Engineer: The target is an AraC effector-binding domain-containing protein, possibly just one domain of it: MKYRIVKKRPFSIVGFKKQVPVVTEGTNPEIEAMRELLTDEVMEDLSNLADTEPFGIISVSQATTNELDEPMIDHYLGVAVSSGQTKSYDVLPVERTDWAVFEAVGQFPESLESLWHEIFTEWLPNADYVINEAIPLLWNAEDYTADTKNPVCEVWIPVTPK

The starting nanobody, numbered sequentially along its chain, is: QVQLAESGGGLVQAGGSLRLSCAASGRKVSFNSMGWFRQAPGKERDFVAGINLIPPFTYYADSVKGRFTITRDNYKNTLYLQMDSLKPEDTAVYYCKGGKSLDIYDDKDAVWGQGTLVTVSS

Backbone model:
């Protein structure tokens, strides 16, 4: 399985944060609705802030609980920024780690779903790395290479050597 | 302390169905990965099916794909395995596993159930 190792200094995901309930099946409609926040004006702002990998619109989810101790997800949708410039957007700090970076080629979202399956069923059991559990996974929220016949999305897995 | 308890095993004829349940009890904890493993007599413990919270997806061993369905009720913190079109080679003790790691194979801080026997007769 093809991948690259990237060493990253700290950076941030800059955009929007929303706490949403965990769903049992299918896509999360509250996460899908977050795409409506990406107006043309917001996309221009975020494009100007973005300055480091991973490029494009990035999704991050973290498990959490609400005030009633019910399972929830903190979901972020934004761009990667190393400069410290955030304007008034929400910010997720990402600490230094190494990353295993995988490409999904083909129609979004099916290509990304297939990539997740391969990573967890084929790559991870045989990898010389373990997941760095202190840092969340990153992946493209949509195909940012629109306008090509071979659309590309990335999955970023935080890792340390075994 | 959290404990996992499997139920729903038993004897079934080939072609039949069973539904296994795995209930968590004790301290409330959110598992990032959960799954089912099985061990046939004289064989190693093999992966059957897994489900991750983040990213939210399910995955299956090739030998059960299309016949078994893993589901998770995060509200009840209960894991299920619907087993359809059962074959004699599915005969095994089935174990539930939960872990804080996204890697279902990581045993650090993982919790295992005691196992439930499934016997599929021809």
């Amino acid at each position: 399985m093809k991948y690259r190792i990237v060493k990253k200094r700290p950076f941030s995901i800059v955009g929007f944060k929303k706490q949403v309930p965990v769903v049992t099946e299918g896509t999360n409609p509250e996460i899908e609705a977050m795409r409506e926040l990406l107006t043309d004006e917001v996309m221009e702002d975020l494009s100007n802030l973005a300055d480091t990998e991973p490029f494009g619109i990035i999704s991050v989810s973290q498990a959490t609980t609400n005030e009633l101790d019910e399972p929830m997800i903190d979901h972020y949708l934004g761009v990667a920024v190393s400069s410290g410039q955030t304007k008034s957007y929400d910010v997720l700090p990402v600490e230094r780690t190494d990353w295993a970076v995988f490409e999904a080629v083909g129609q979004f979202p099916e290509s990304l779903e297939s990539l997740w399956h391969e990573i967890f069923t084929e790559w991870l059991p045989n990898a010389d790395y373990v997941i760095n559990e202190a840092i969340p996974l990153l992946w493209n929220a949509e195909d940012y290479t629109a306008d090509t016949k071979n659309p590309v999305c990335e999955v970023w897995i935080p890792v340390t050597p075994k | 302390q959290v404990q996992l308890a499997e139920s729903g095993g038993g004897l079934v004829q080939a072609g039949g169905s069973l539904r296994l349940s795995c209930a968590a009890s004790g301290r409330k904890v959110s598992f990032n990965s959960m799954g089912w493993f099985r061990q046939a007599p004289g064989k190693e413990r093999d992966f059957v099916a897994g489900i991750n919270l983040i990213p939210p997806f399910t995955y299956y061993a090739d030998s059960v794909k299309g016949r078994f369905t893993i589901t998770r009720d995060n509200y009840k913190n209960t894991l299920y395995l619907q087993m359809d079109s059962l074959k004699p080679e599915d005969t095994a003790v089935y174990y539930c596993k939960g872990g804080k790691s996204l890697d279902i194979y990581d045993d650090k801080d993982a919790v295992w159930g005691q196992g439930t026997l499934v016997t599929v007769s021809s």

How does it sit?

Analyst: Structures and mutation effects here are all inferred from computer predictions, not measured. In CDR2, L53 touches target V22, I54 lies against target S61, Q62, A63 and I73, and P55 meets target W116, F120 and L137. Binder F57 and Y59 rest on the target helix at F120 and T121, respectively. In CDR3, S101 hydrogen-bonds to target E133, L102 contacts target F120, I131 and L137, and D103 touches target L124.

Engineer: What happens with L53F and D103A?

Analyst: The pair is predicted to be strongly deleterious. L53 touched target V22 and D103 target L124, but the variant has no reliable placement. Extra bulk at 53 or the shortened side chain at 103 could be responsible.

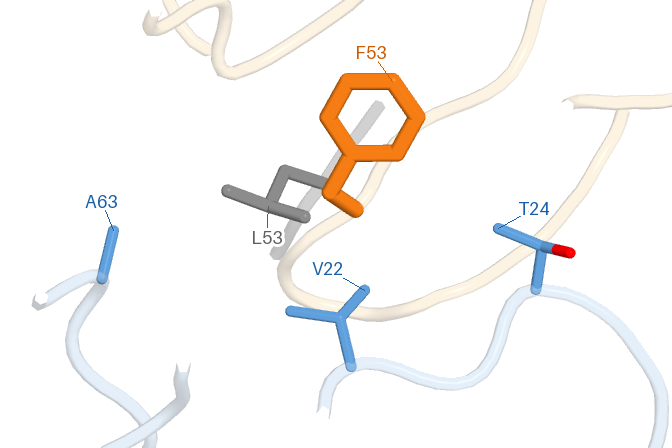
L53F near target V22, T24 and A63, with the old side chain gray, the new one orange and target residues blue. These views use one predicted model apiece and draw its polar contacts as dashes; the text counts only contacts that most of the models share.

Engineer: And L53H with Y59T?

Analyst: These are predicted to be deleterious. H53 keeps target V22 and adds I73, while the smaller T59 still reaches target T121. Elsewhere, binder I54 loses target Q62 and binder N74 loses target V22, suggesting a disturbed fit.

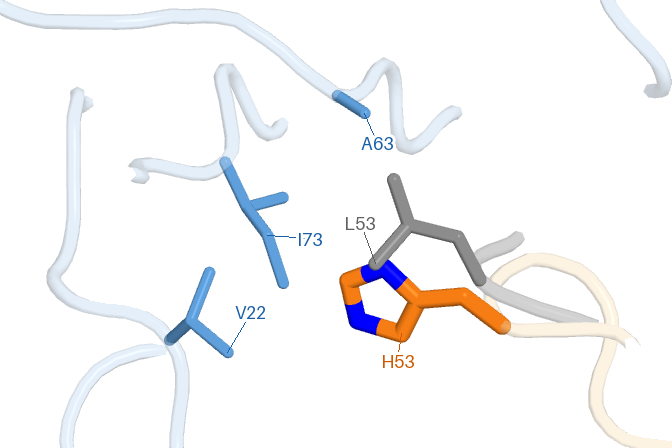
L53H beside target V22, A63 and I73.

Engineer: How about N52Y and F57D?

Analyst: The prediction is deleterious. Y52 settles against target F120, which N52 only grazed. D57 trades the phenylalanine's contact with F120 for a hydrogen bond to target H117, perhaps a poor exchange beside an aromatic surface.

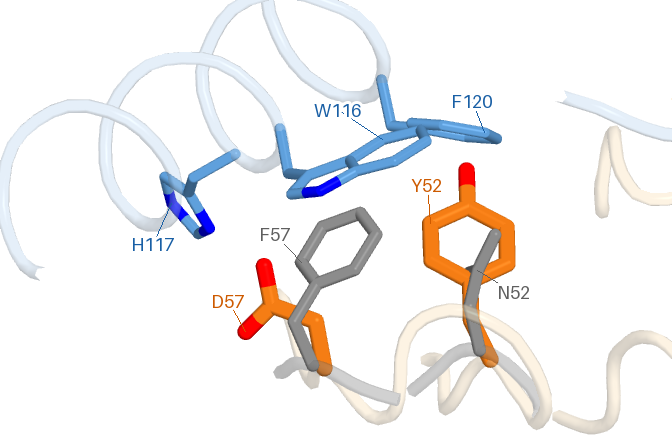
F57D and N52Y with target W116, H117 and F120.

Engineer: What do I54S and F57E do?

Analyst: They are predicted to be severely deleterious, and no dependable pose emerges. I54 covered the target's strands and F57 met target F120. Making both polar plausibly removes too much hydrophobic contact.

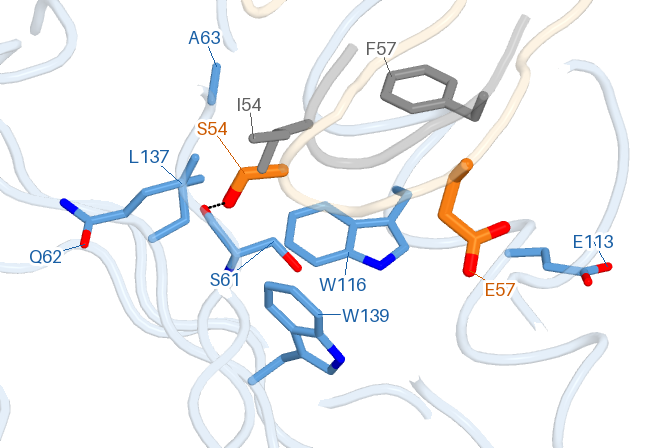
I54S and F57E amid target S61, Q62, A63, W116 and neighbors.

Engineer: Suppose we take Y59M and L102D.

Analyst: A large deleterious effect is predicted, with the placement again uncertain. Y59 contacted target T121, and L102 lay among target F120, I131 and L137. A carboxylate probably suits that greasy patch poorly, though Y59M may contribute.

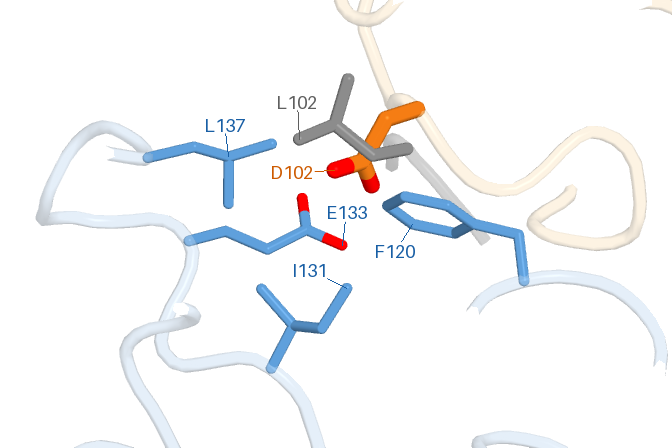
L102D with target F120, I131, E133 and L137.

Engineer: What about S30N and F57I?

Analyst: This variant is predicted to be beneficial and becomes the running best. CDR1 position 30 has no consistent target contact before or after. I57 keeps target F120 and adds W116, while binder N52 and Y59 gain F120 and binder L102 gains target L124. The branched hydrocarbon may fit the helix better, although S30N could also matter.

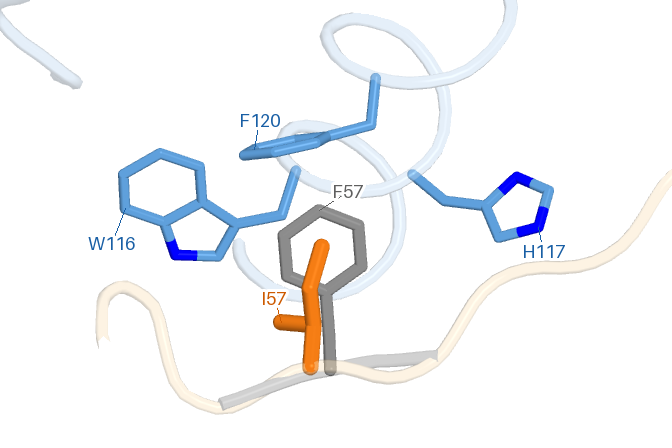
F57I beside target W116, H117 and F120.

Engineer: From there, I54F and D103F?

Analyst: Together they are predicted to be strongly deleterious. F54 keeps target S61 but exchanges Q62, A63 and I73 for W116 and W139. F103 adds target P125 to L124. The contacts just gained by binder N52, Y59 and L102 disappear, so the rings may be displacing their neighbors.

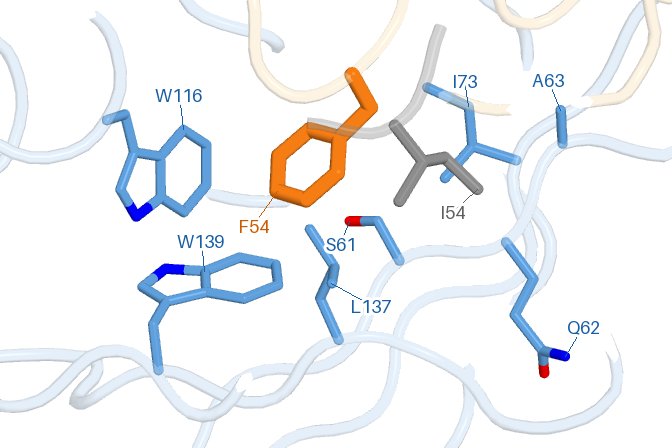
I54F among target S61, A63, I73, W116, W139 and neighbors.

Engineer: What of I51Y with I54L?

Analyst: The predicted effect is heavily deleterious. CDR2 position 51 only brushes target T24 either way, and L54 retains the isoleucine's partners. Binder L102 loses target L124, but the contacts don't explain so large a drop.

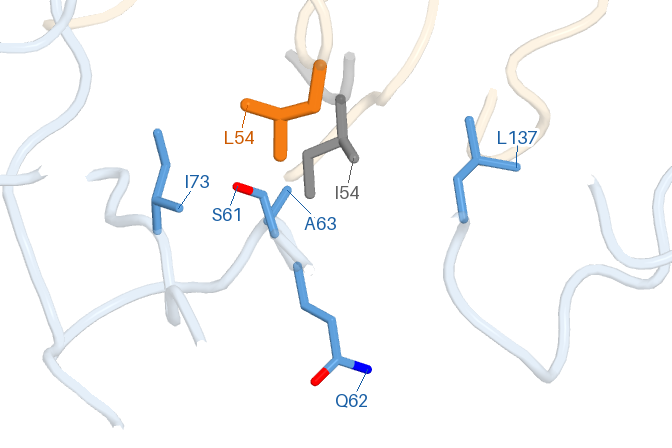
I54L with target S61, Q62, A63, I73 and L137.

Engineer: And P55V with I57R?

Analyst: That combination is predicted to be highly deleterious, leaving no trustworthy pose. Both original residues lay against target W116 and F120. Losing proline's backbone constraint, putting a charge by those rings, or both could account for it.

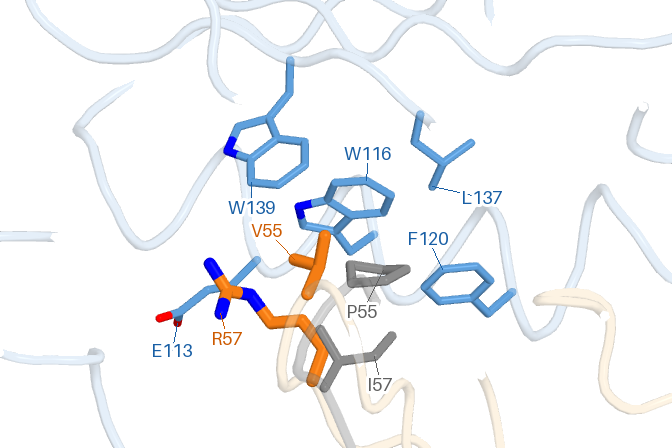
P55V and I57R near target E113, W116, F120, L137 and W139.

Engineer: How does N52V with D103F fare?

Analyst: It is predicted to be strongly deleterious. V52 keeps target F120, and F103 again spans target L124 and P125. Binder L102 gains a backbone hydrogen bond to target E133 but loses L124. Both variants containing F103 fall sharply, which casts suspicion on the ring without isolating it.

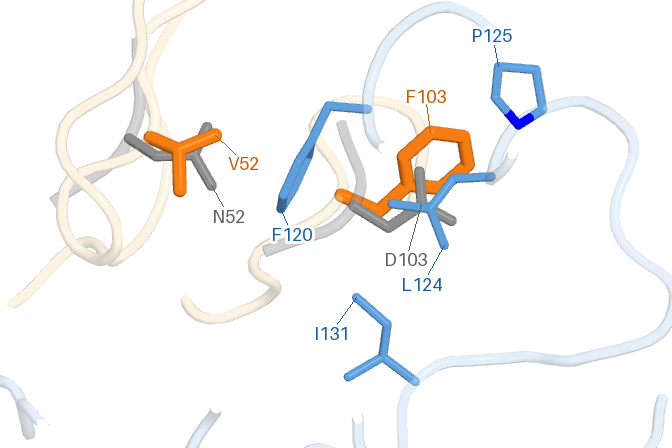
D103F and N52V with target F120, L124, P125 and I131.

Engineer: What comes of P55G and Y105T?

Analyst: A sharply deleterious result is predicted, and the binder has no clear placement. P55 sat against target W116, F120 and L137, and CDR3's Y105 against target P125. Both mutations remove contact surface, and glycine may also loosen the loop.

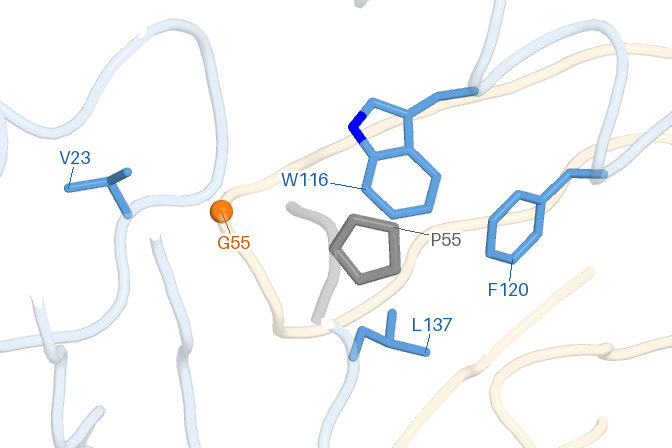
P55G, laid onto the earlier design's pose, near target V23, W116, F120 and L137.

Engineer: And Y59F with D103E?

Analyst: These are predicted to be neutral, so the running best stands. F59 keeps target T121 but loses F120. E103 adds target I131 to L124, yet brings its negative charge near target E133. Binder R27 gains a salt bridge to target D69, while binder Y105 loses target P125. These and other shifts may cancel out.

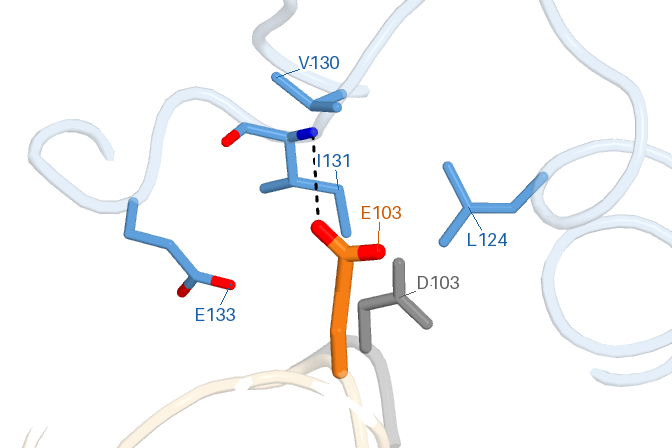
D103E beside target L124, V130, I131 and E133.

Engineer: What about N32K and D103N?

Analyst: The predictions call this beneficial, making it the running best. CDR1's N32 had no stable contact, whereas K32 forms a salt bridge with target E133 and hydrogen-bonds to its backbone. N103 keeps target L124 without the aspartate's charge. Binder L102 loses target F120 and L124 but gains a backbone hydrogen bond to E133, and binder D106 no longer sits close to that glutamate. Better charge matching is a likely explanation, though the mutations' shares are unknown.

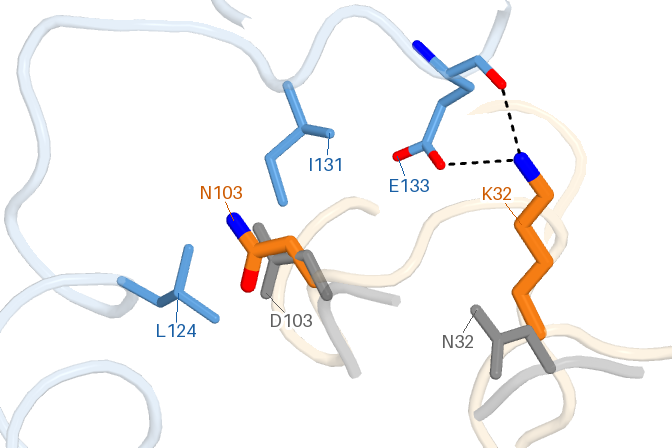
D103N and N32K with target L124, I131 and E133.

Engineer: On that background, I54V and D106R?

Analyst: This pair is predicted to be beneficial and is carried forward. The smaller V54, still β-branched, keeps target S61 and A63 but gives up Q62. In CDR3, D106 only skimmed target V130, whereas R106 hydrogen-bonds to the backbone of target P125. Binder Y59 and Y60 now engage target H117, and binder Y105 hydrogen-bonds to the backbone of target F120. Either mutation might allow this seating along the helix.

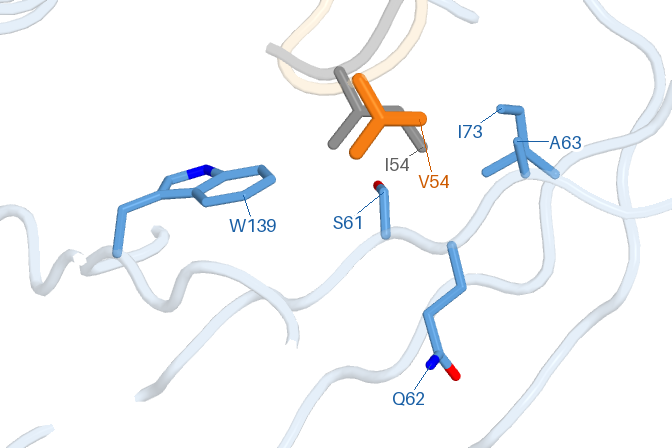
I54V with target S61, Q62, A63, I73 and W139.

Engineer: What do P55S and S101R give?

Analyst: They are predicted to be strongly deleterious. S55 touches target W139 in place of W116, F120 and L137. R101 lies against target E133 without the serine's hydrogen bond, and binder L53 loses target V22 and I73. Weakened hydrophobic contact plausibly contributes.

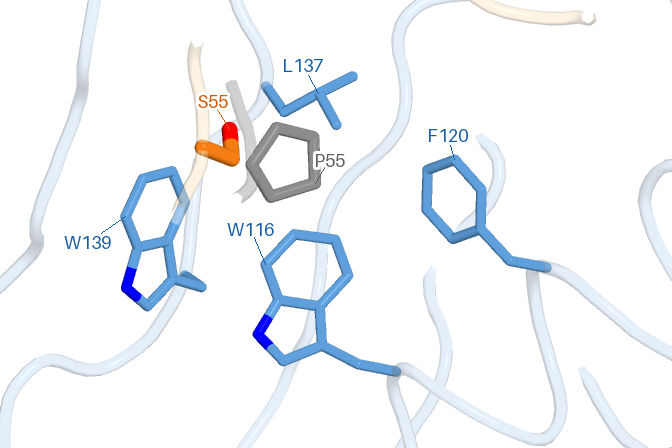
P55S near target W116, F120, L137 and W139.

Engineer: Which design comes out best overall?

Analyst: The one carrying S30N, N32K, I54V, F57I, D103N and D106R. Its modelled interface is confident and is predicted to be far better than the starting one: QVQLAESGGGLVQAGGSLRLSCAASGRKVNFKSMGWFRQAPGKERDFVAGINLVPPITYYADSVKGRFTITRDNYKNTLYLQMDSLKPEDTAVYYCKGGKSLNIYRDKDAVWGQGTLVTVSS

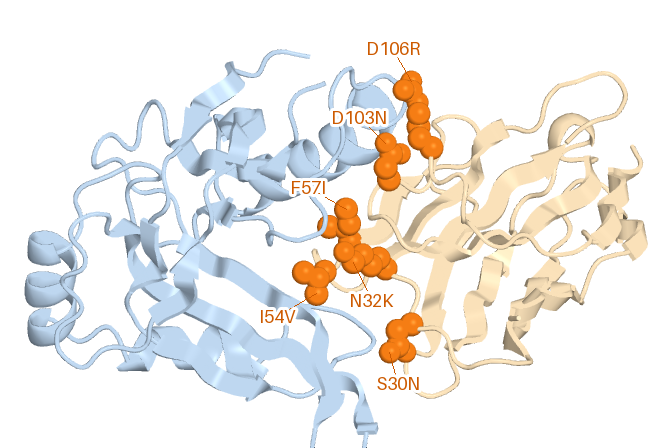
The final complex, with the target pale blue, the binder pale orange and side chains that differ from the start as orange spheres.

Engineer: So what does this target want from a binder?

Analyst: The predictions favor a hydrophobic center: binder P55 and I57 against target W116 and F120, with L102 against target I131 and L137. Beside it, they favor leucine at 53 and a compact β-branched residue at 54 along the target's strands. Binder Y59 and Y105 add aromatic contact around target F120.

At the edge, they favor binder K32 and S101 meeting target E133, with uncharged N103 and long, basic R106 bonding to the target backbone at L124 and P125.

They disfavor variants that replace P55, put a charge at 57 or aspartate at 102, place serine, leucine or phenylalanine at 54, or use alanine or phenylalanine at 103. Every mutation came paired with another, so these preferences remain inferences.